# Designing a minibinder against cytochrome c oxidase assembly factor 6

One tyrosine stands out at this site on Hanseniaspora cytochrome c oxidase assembly factor 6: it sits on a helix, and four side chains of the starting 94-residue minibinder gather around it. All structures and binding outcomes here are computed predictions, and none comes from an experiment.

Target sequence: MWIPFISKKKPIDNQEHAPDRQSRKQCWEKRDEFFSCLDKINILNSLDPNNSKIIKSNCSKEKSEFEQNCATSWISYFQEKRIAEYKRSLVMKESEESLKKK

Starting binder: MIEEIKRLREEIKRAAREGNKELFLRKFEELYSLVKDAVEIAKENGLDPFEQEMLLINALVHLARDLGVELGGPISKEEAKEVVMEGYEEAKAQ

Here is the predicted structure of the unmutated complex.
């Protein structure tokens, strides 16, 4: 069905449709704000319950806005991706240094 | 397999520039199937479920960027098709 104009904002629901371009951008912006806050307090694993108090104390607004603007699966995905990419960068650095001797 | 993925991405871009929707969607289906096969091989070699998901999403992100759209998150095949159709319409309209 053709939708002639989308200037009216529609809330994102749980249907099997991709988020529209504006909703994806908003999610990414709030993700970046939350991750920037985590960087300032040196928290990598935002999913670790041991970090919940520090995150709540320092980044609760950013976390709340991130969770309000992104689908649940995206919230989990982005946090896990951040952790995995950091771990991967450490492994690559370690491999490069091993080439020097060994 | 990586070379085949790269060839399919070029064919998809070309189909979009030519306004050939049927070819575009057919080649998208071929690319998606090929990436799923690669993910299955990675799964058989012990890649964990999250890394499997990242492989699929990253392939779709690259395709979307080829088409001038941003995709960065977990989505179903049907959702990915909707996003790449945004790119098809933009590339055709250039």
């Amino acid at each position: 069905m053709w939708i002639p104009f989308i200037s009216k904002k529609k809330p994102i629901d749980n249907q099997e449709h991709a988020p529209d371009r504006q909703s994806r951008k908003q999610c990414w912006e709030k993700r970046d704000e939350f991750f920037s806050c985590l960087d300032k307090i040196n928290i990598l694993n935002s999913l670790d319950p041991n970090n919940s108090k520090i995150i709540k104390s320092n980044c609760s607004k950013e976390k709340s806005e991130f969770e309000q603007n992104c689908a649940t699966s995206w919230i989990s995905y982005f946090q896990e991706k951040r952790i995995a990419e950091y771990k991967r960068s450490l492994v690559m650095k370690e491999s490069e240094e091993s080439l020097k001797k060994k | 397999m990586i070379e085949e993925i790269k060839r399919l991405r070029e064919e998809i871009k070309r189909a979009a520039r030519e306004g050939n929707k049927e070819l575009f969607l057919r080649k998208f289906e071929e690319l998606y199937s090929l990436v799923k096969d690669a993910v299955e091989i990675a799964k058989e070699n012990g890649l964990d479920p999250f890394e499997q998901e990242m492989l699929l999403i990253n392939a779709l992100v690259h395709l979307a960027r080829d088409l001038g759209v941003e995709l960065g998150g977990p989505i179903s095949k049907e959702e990915a098709k909707e996003v790449v159709m945004e790119g098809y319409e933009e590339a055709k309209a250039q």

That residue is the target's Tyr77, contacted by the binder's Phe50, Met54 and Ile57 on helix 3 and by Pro74 in the following loop. The loop also reaches the target's Trp28 and Trp74, while glutamates on binder helix 4 meet the target's His17, Arg21 and Arg24. Each mutant is built on the running best and compared with it.

## Mutant 1: E70K

E70K is predicted to diminish binding. In the binder's loop, Glu70 rests against the target's Trp28 and makes a backbone hydrogen bond to its Arg24. With lysine, no reliable bound arrangement emerges, perhaps because a positive charge suits this arginine-bearing patch poorly. The starting design remains the running best.

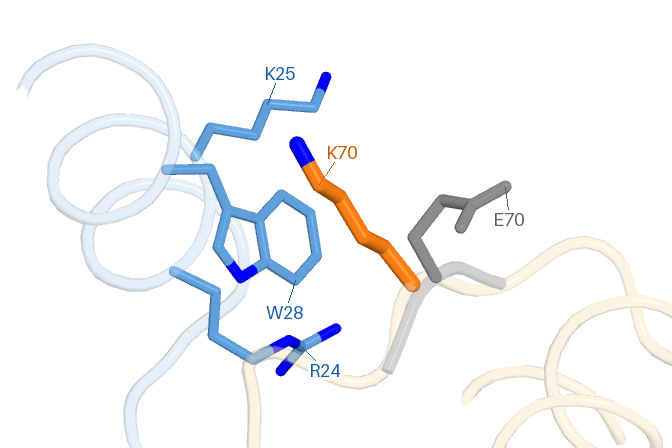
E70K laid onto the earlier design's pose near target Arg24, Lys25 and Trp28, with the old side chain gray, the new one orange and target residues blue. Here and below, any dashes link polar atoms that lie close in one sampled model; the discussion ignores those that don't recur across predictions.

## Mutant 2: I57Y/I75L

I57Y/I75L is predicted to boost binding greatly. On binder helix 3, Ile57 touches only the target's Tyr77, whereas Tyr57 also reaches its Lys81. In the binder's loop, Ile75 has no consistent partner, but Leu75 settles against the target's Ala18 and Trp74.

Elsewhere, binder Gly68 gains a backbone hydrogen bond to target Arg21, which loses its salt bridge to binder Glu86, and binder Pro74 leaves target Ser73. Both new side chains plausibly bury more nonpolar surface, though this mutant cannot divide the credit. Both are carried forward.

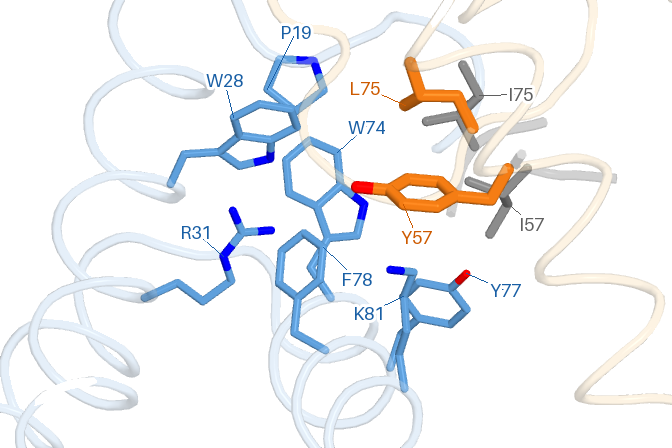
I57Y/I75L with target Pro19, Trp28, Arg31, Trp74, Tyr77, Phe78 and Lys81.

## Mutant 3: G73V/E79V

G73V/E79V is computed to be strongly unfavorable. The binder's loop residue Gly73 grazes the target's Trp74 and Phe78, and its Glu79 on helix 4 lies against the target's His17 and Ala18. The mutant cannot be placed with confidence. Valine could crowd the loop or fit the histidine poorly, but the two effects are not separated, and neither change is kept.

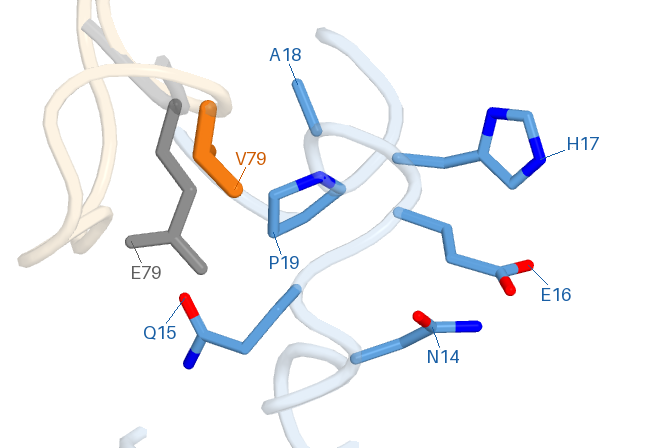
The E79V change beside the target stretch from Asn14 to Pro19.

## Mutant 4: F50L

F50L is predicted to be harmful. Phe50 on binder helix 3 spans the target's Tyr77, Glu80 and Lys81, while leucine holds only the first two. A broad ring probably covers the hydrocarbon stems of these charged residues better, and phenylalanine stays.

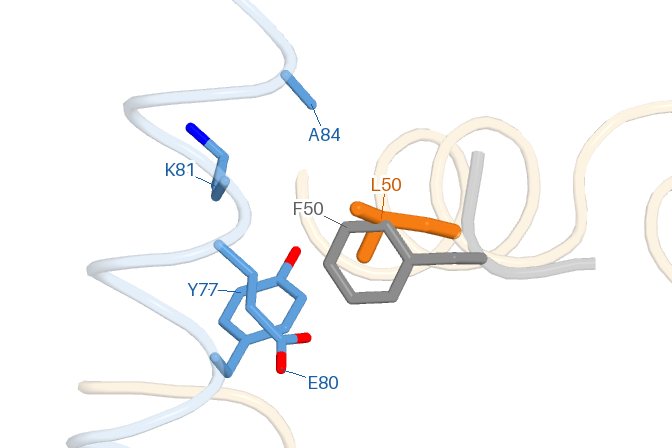
F50L with target Tyr77, Glu80, Lys81 and Ala84.

## Mutant 5: F50V

With F50V, binding is predicted to diminish sharply. In place of the ring's contacts with target Tyr77, Glu80 and Lys81, there is no dependable model of the complex. Valine is shorter than leucine and less comfortable in a helix, either of which could explain the larger penalty. The change is dropped.

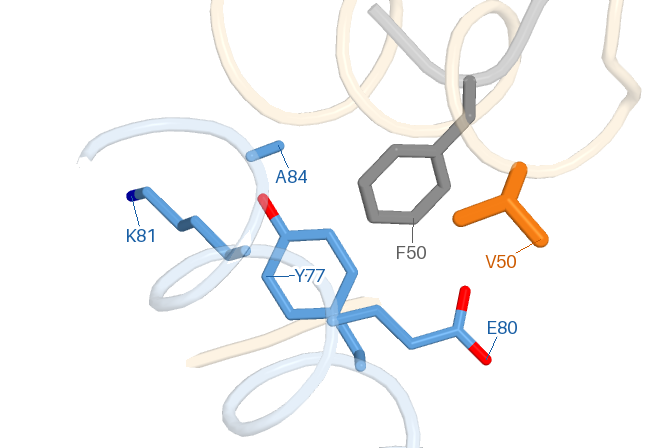
F50V with target Tyr77, Glu80, Lys81 and Ala84.

## Mutant 6: A38L

A38L is predicted to be helpful. Neither alanine nor leucine at this helix 2 position keeps contact with the target, although binder Glu70 now also leans on target Lys25. Leucine may improve the binder's internal packing, but its own contacts do not explain the gain. It joins the running best.

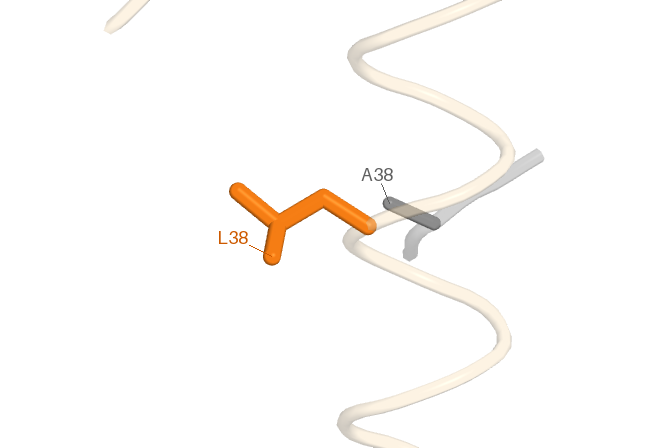
A38L, with no target residue close enough to be drawn.

## Mutant 7: V35L

V35L is predicted to be very harmful. This helix 2 position also lacks a lasting target contact before or after. Binder Leu71 gains a backbone hydrogen bond to target Arg24, which hardly accounts for a loss. Crowding within the binder is one possibility, and Val35 is retained.

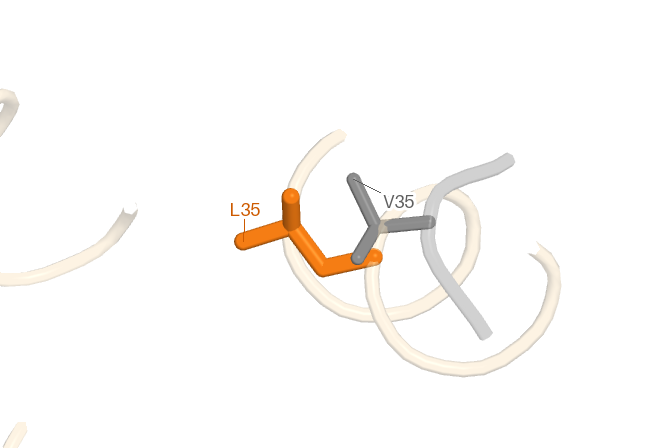
V35L, with no target residue near enough to show.

## Mutant 8: E10R

E10R is predicted to be harmless, leaving binding about the same. Neither side chain engages the target from this spot on binder helix 1, which is probably why a charge reversal is tolerated. The running best is unchanged.

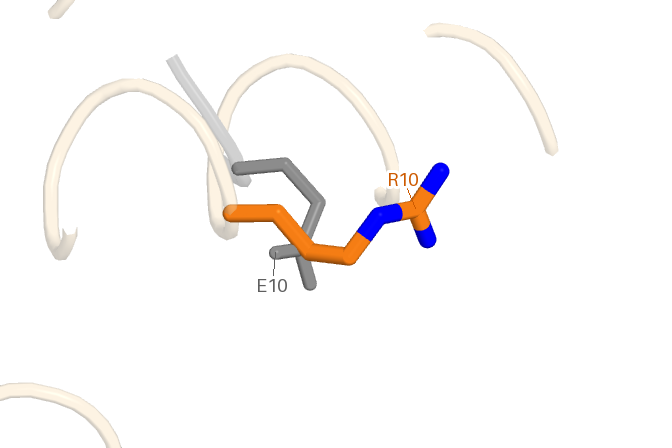
E10R, with no target residue within drawing range.

## Mutant 9: E70Q/G72Y

E70Q/G72Y is computed to be highly unfavorable. In the running best, binder Glu70 forms a salt bridge with target Arg21 alongside its contacts with Arg24, Lys25 and Trp28. The backbone of binder Gly72 hydrogen-bonds to that same tryptophan.

The mutant has no trustworthy docked position. Glutamine removes the charge, and tyrosine adds bulk where the loop approaches closely, so either could be responsible. Both are discarded.

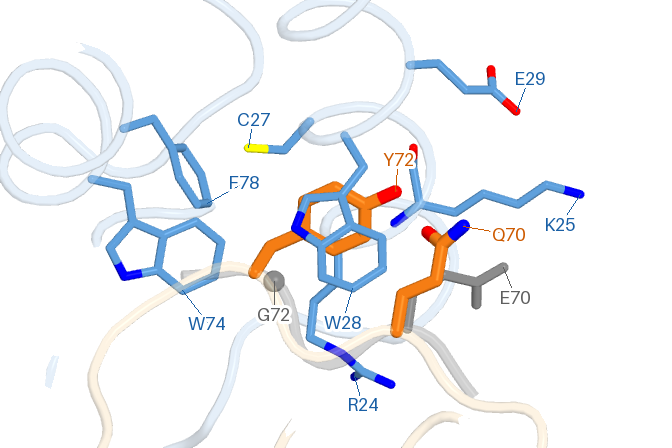
E70Q/G72Y laid onto the earlier design's pose, near target residues including Arg24, Lys25, Trp28, Trp74 and Phe78.

## Mutant 10: M54N

M54N is predicted to diminish binding substantially. Met54 on binder helix 3 lies against the target's Tyr77 and Lys81, and asparagine hydrogen-bonds to both instead. Among other shifts, binder Tyr57 loses target Lys81 and binder Val61 loses target Trp28. The new hydrogen bonds apparently cannot repay the lost nonpolar packing and the cost of stripping water from an amide. Methionine stays.

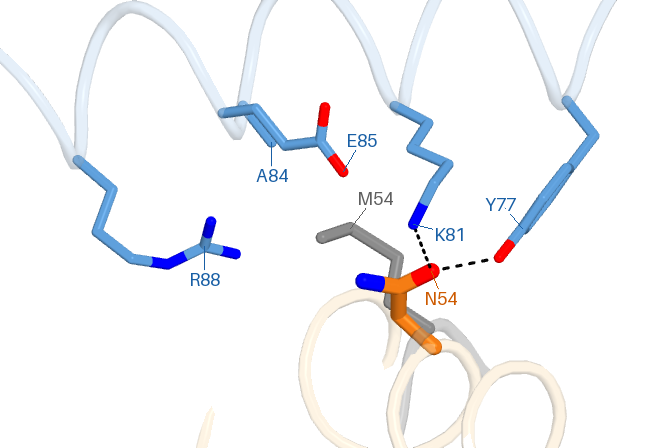
M54N with target Tyr77, Lys81, Ala84, Glu85 and Arg88.

## Mutant 11: E51R

E51R is predicted to be severely harmful. Glu51 on binder helix 3 only brushes the target's Ala84 and Arg88 in the running best, though it pairs with Arg88 in the starting design. Arginine leaves the binder's placement uncertain, plausibly through repulsion from Arg88, and is not kept. Charge can matter even where direct contact is light.

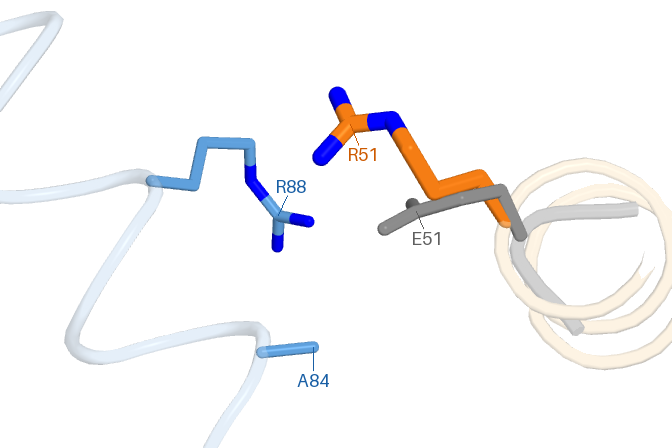
E51R with target Ala84 and Arg88.

## Mutant 12: N58D

N58D is computed to be favorable. Asn58 on binder helix 3 skims the target's Lys81 and Glu85. Aspartate, nearly identical in shape, forms a salt bridge with Lys81. It also sits near the negative Glu85, but the attraction seems to outweigh that cost. Asp58 is carried forward.

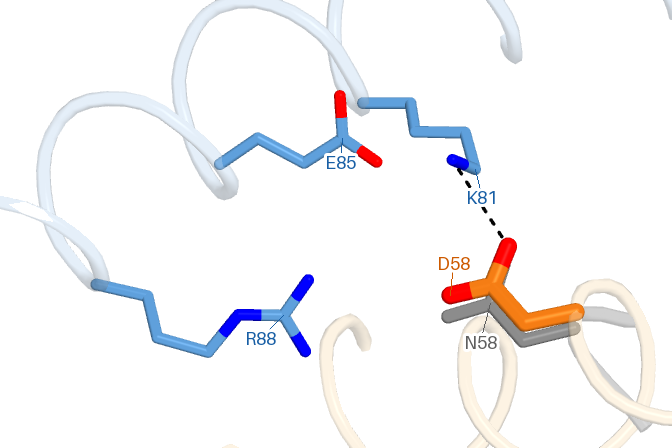
N58D with target Lys81, Glu85 and Arg88.

## Mutant 13: E53K

E53K is predicted to diminish binding greatly. Glu53 on binder helix 3 has only glancing contact with target Tyr77. Lysine lies against that ring, but binder Tyr57 loses its hold on the target's Phe78 and Lys81. The new contact may displace better ones, or extra positive charge may be unwelcome near Lys81. Glu53 remains.

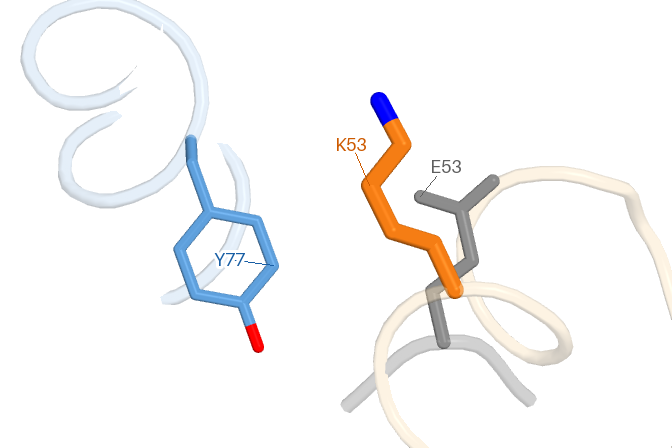
E53K beside target Tyr77.

## Mutant 14: F50L

F50L, now in a binder carrying Leu38 and Asp58, is computed to be strongly unfavorable. Here binder Phe50 covers the target's Tyr77, Glu80, Lys81 and Ala84, and leucine retains only Glu80. Binder Glu70 also loses target Arg21 and Lys25. The penalty exceeds that of mutant 4, possibly because more packing is given up, and the change is again dropped.

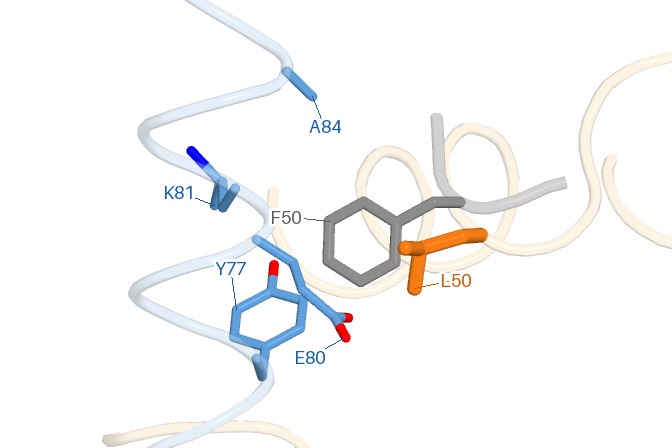
F50L among target Tyr77, Glu80, Lys81 and Ala84.

## Mutant 15: F50L/E53K

Together, F50L/E53K are predicted to be very harmful. Binder Leu50 keeps the target's Tyr77 and Glu80 but misses Lys81 and Ala84, while binder Lys53, like the glutamate before it, scarcely reaches Tyr77. The binder's Met54 and Tyr57 lose packing too. Each change is unfavorable alone, and neither appears to rescue the other, so the running best stands.

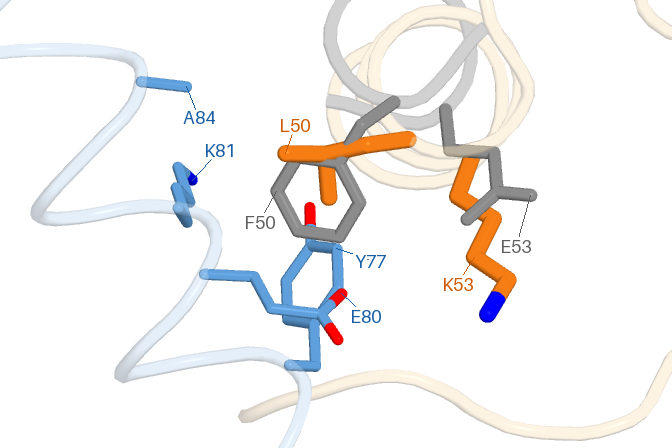
F50L/E53K with target Tyr77, Glu80, Lys81 and Ala84.

## Mutant 16: L56V

L56V is computed to be roughly neutral. Although it is on binder helix 3, this position makes no steady contact with the target as either residue. The salt bridge from binder Glu51 to target Arg88, present in the running best, disappears at no evident cost. Leu56 is kept.

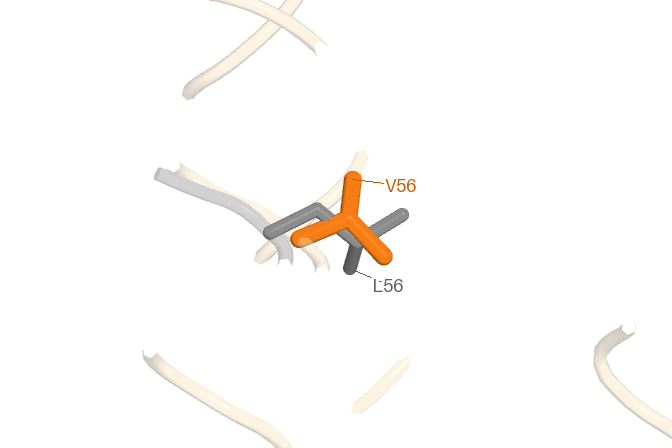
L56V, with no target residue close enough to appear.

## Mutant 17: R17K

R17K is predicted to leave binding essentially unchanged. The swap preserves a positive charge on binder helix 1, where neither residue engages the target, and it is not adopted. Binder Glu51 again loses its bridge to target Arg88, suggesting that the E51R penalty reflects more than a broken ion pair.

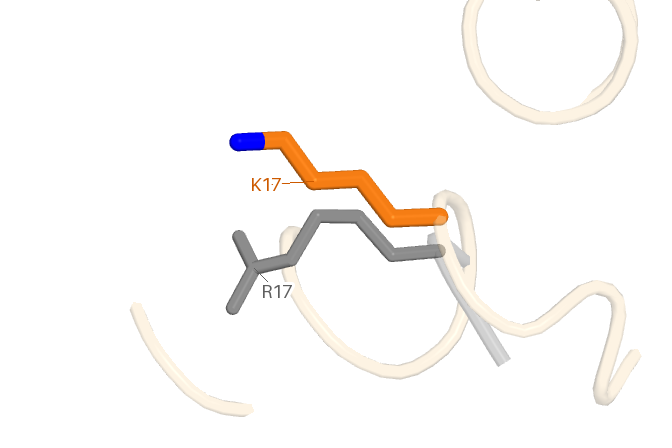
R17K, with no target residue near enough to draw.

## Mutant 18: Y57I

Y57I is predicted to diminish binding. Binder Tyr57 contacts the target's Tyr77, Phe78 and Lys81, whereas the original isoleucine reaches only Tyr77. The binder's Val61 and Gly68 also lose target Trp28 and Arg21, respectively. Because binder Leu75 stays in place, this reversal supports a contribution from the tyrosine itself, which is retained.

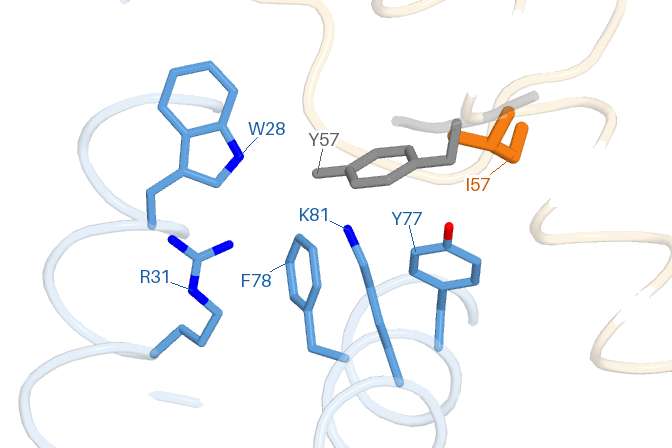
Y57I with target Trp28, Arg31, Tyr77, Phe78 and Lys81.

## Mutant 19: G73E

G73E is computed to be highly unfavorable. Gly73 in the binder's loop lightly touches the target's Trp28, Trp74 and Phe78, and glutamate yields no convincing complex. This aromatic cluster may leave little room for a side chain, or the loop may need glycine's flexibility. Either reading also fits mutant 3, and glycine stays.

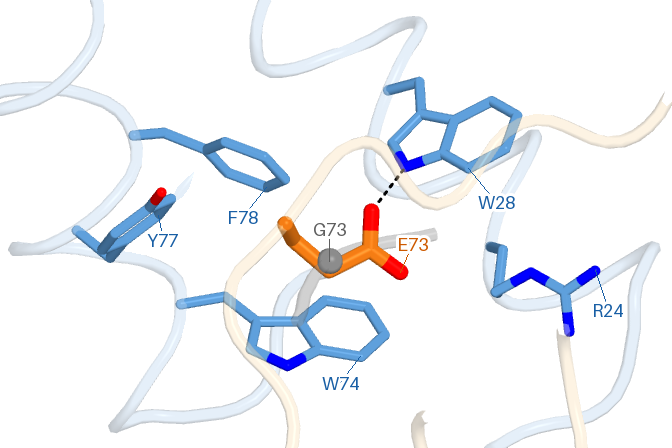
G73E with target Arg24, Trp28, Trp74, Tyr77 and Phe78.

## The final design

The overall best is mutant 12, which carries A38L/I57Y/N58D/I75L. It is predicted to bind far better than the starting design, with a confidently modelled interface.

Final binder: MIEEIKRLREEIKRAAREGNKELFLRKFEELYSLVKDLVEIAKENGLDPFEQEMLLYDALVHLARDLGVELGGPLSKEEAKEVVMEGYEEAKAQ

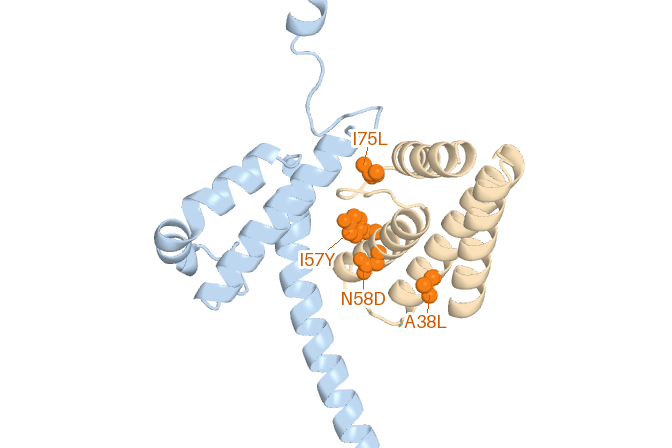
The whole final complex, with the target pale blue, the binder pale orange and side chains that differ from the start as orange spheres.

## What this target wants from a binder

The predictions favor broad packing against the target helix that bears Tyr77 and Lys81. On the binder, that means aromatic rings at 50 and 57 and a nonpolar methionine at 54, bordered by acidic residues: Asp58 for target Lys81, Glu51 near target Arg88, and Glu53.

In the binder's loop, they favor Glu70 beside target Arg21, glycine at 73 and probably 72, and Pro74 and Leu75 against target Trp74, though Leu75 is never tested alone. The glutamates of binder helix 4 complement the target's His17, Arg21 and Arg24 in the model, with their individual contributions untested.

The changes to avoid are smaller aliphatic residues at binder positions 50 and 57, a short polar residue at 54, added bulk at 73, and positive charge at 51, 53 or 70. Positions off the interface need checking one by one, since leucine is predicted to help at 38 but to do considerable harm at 35.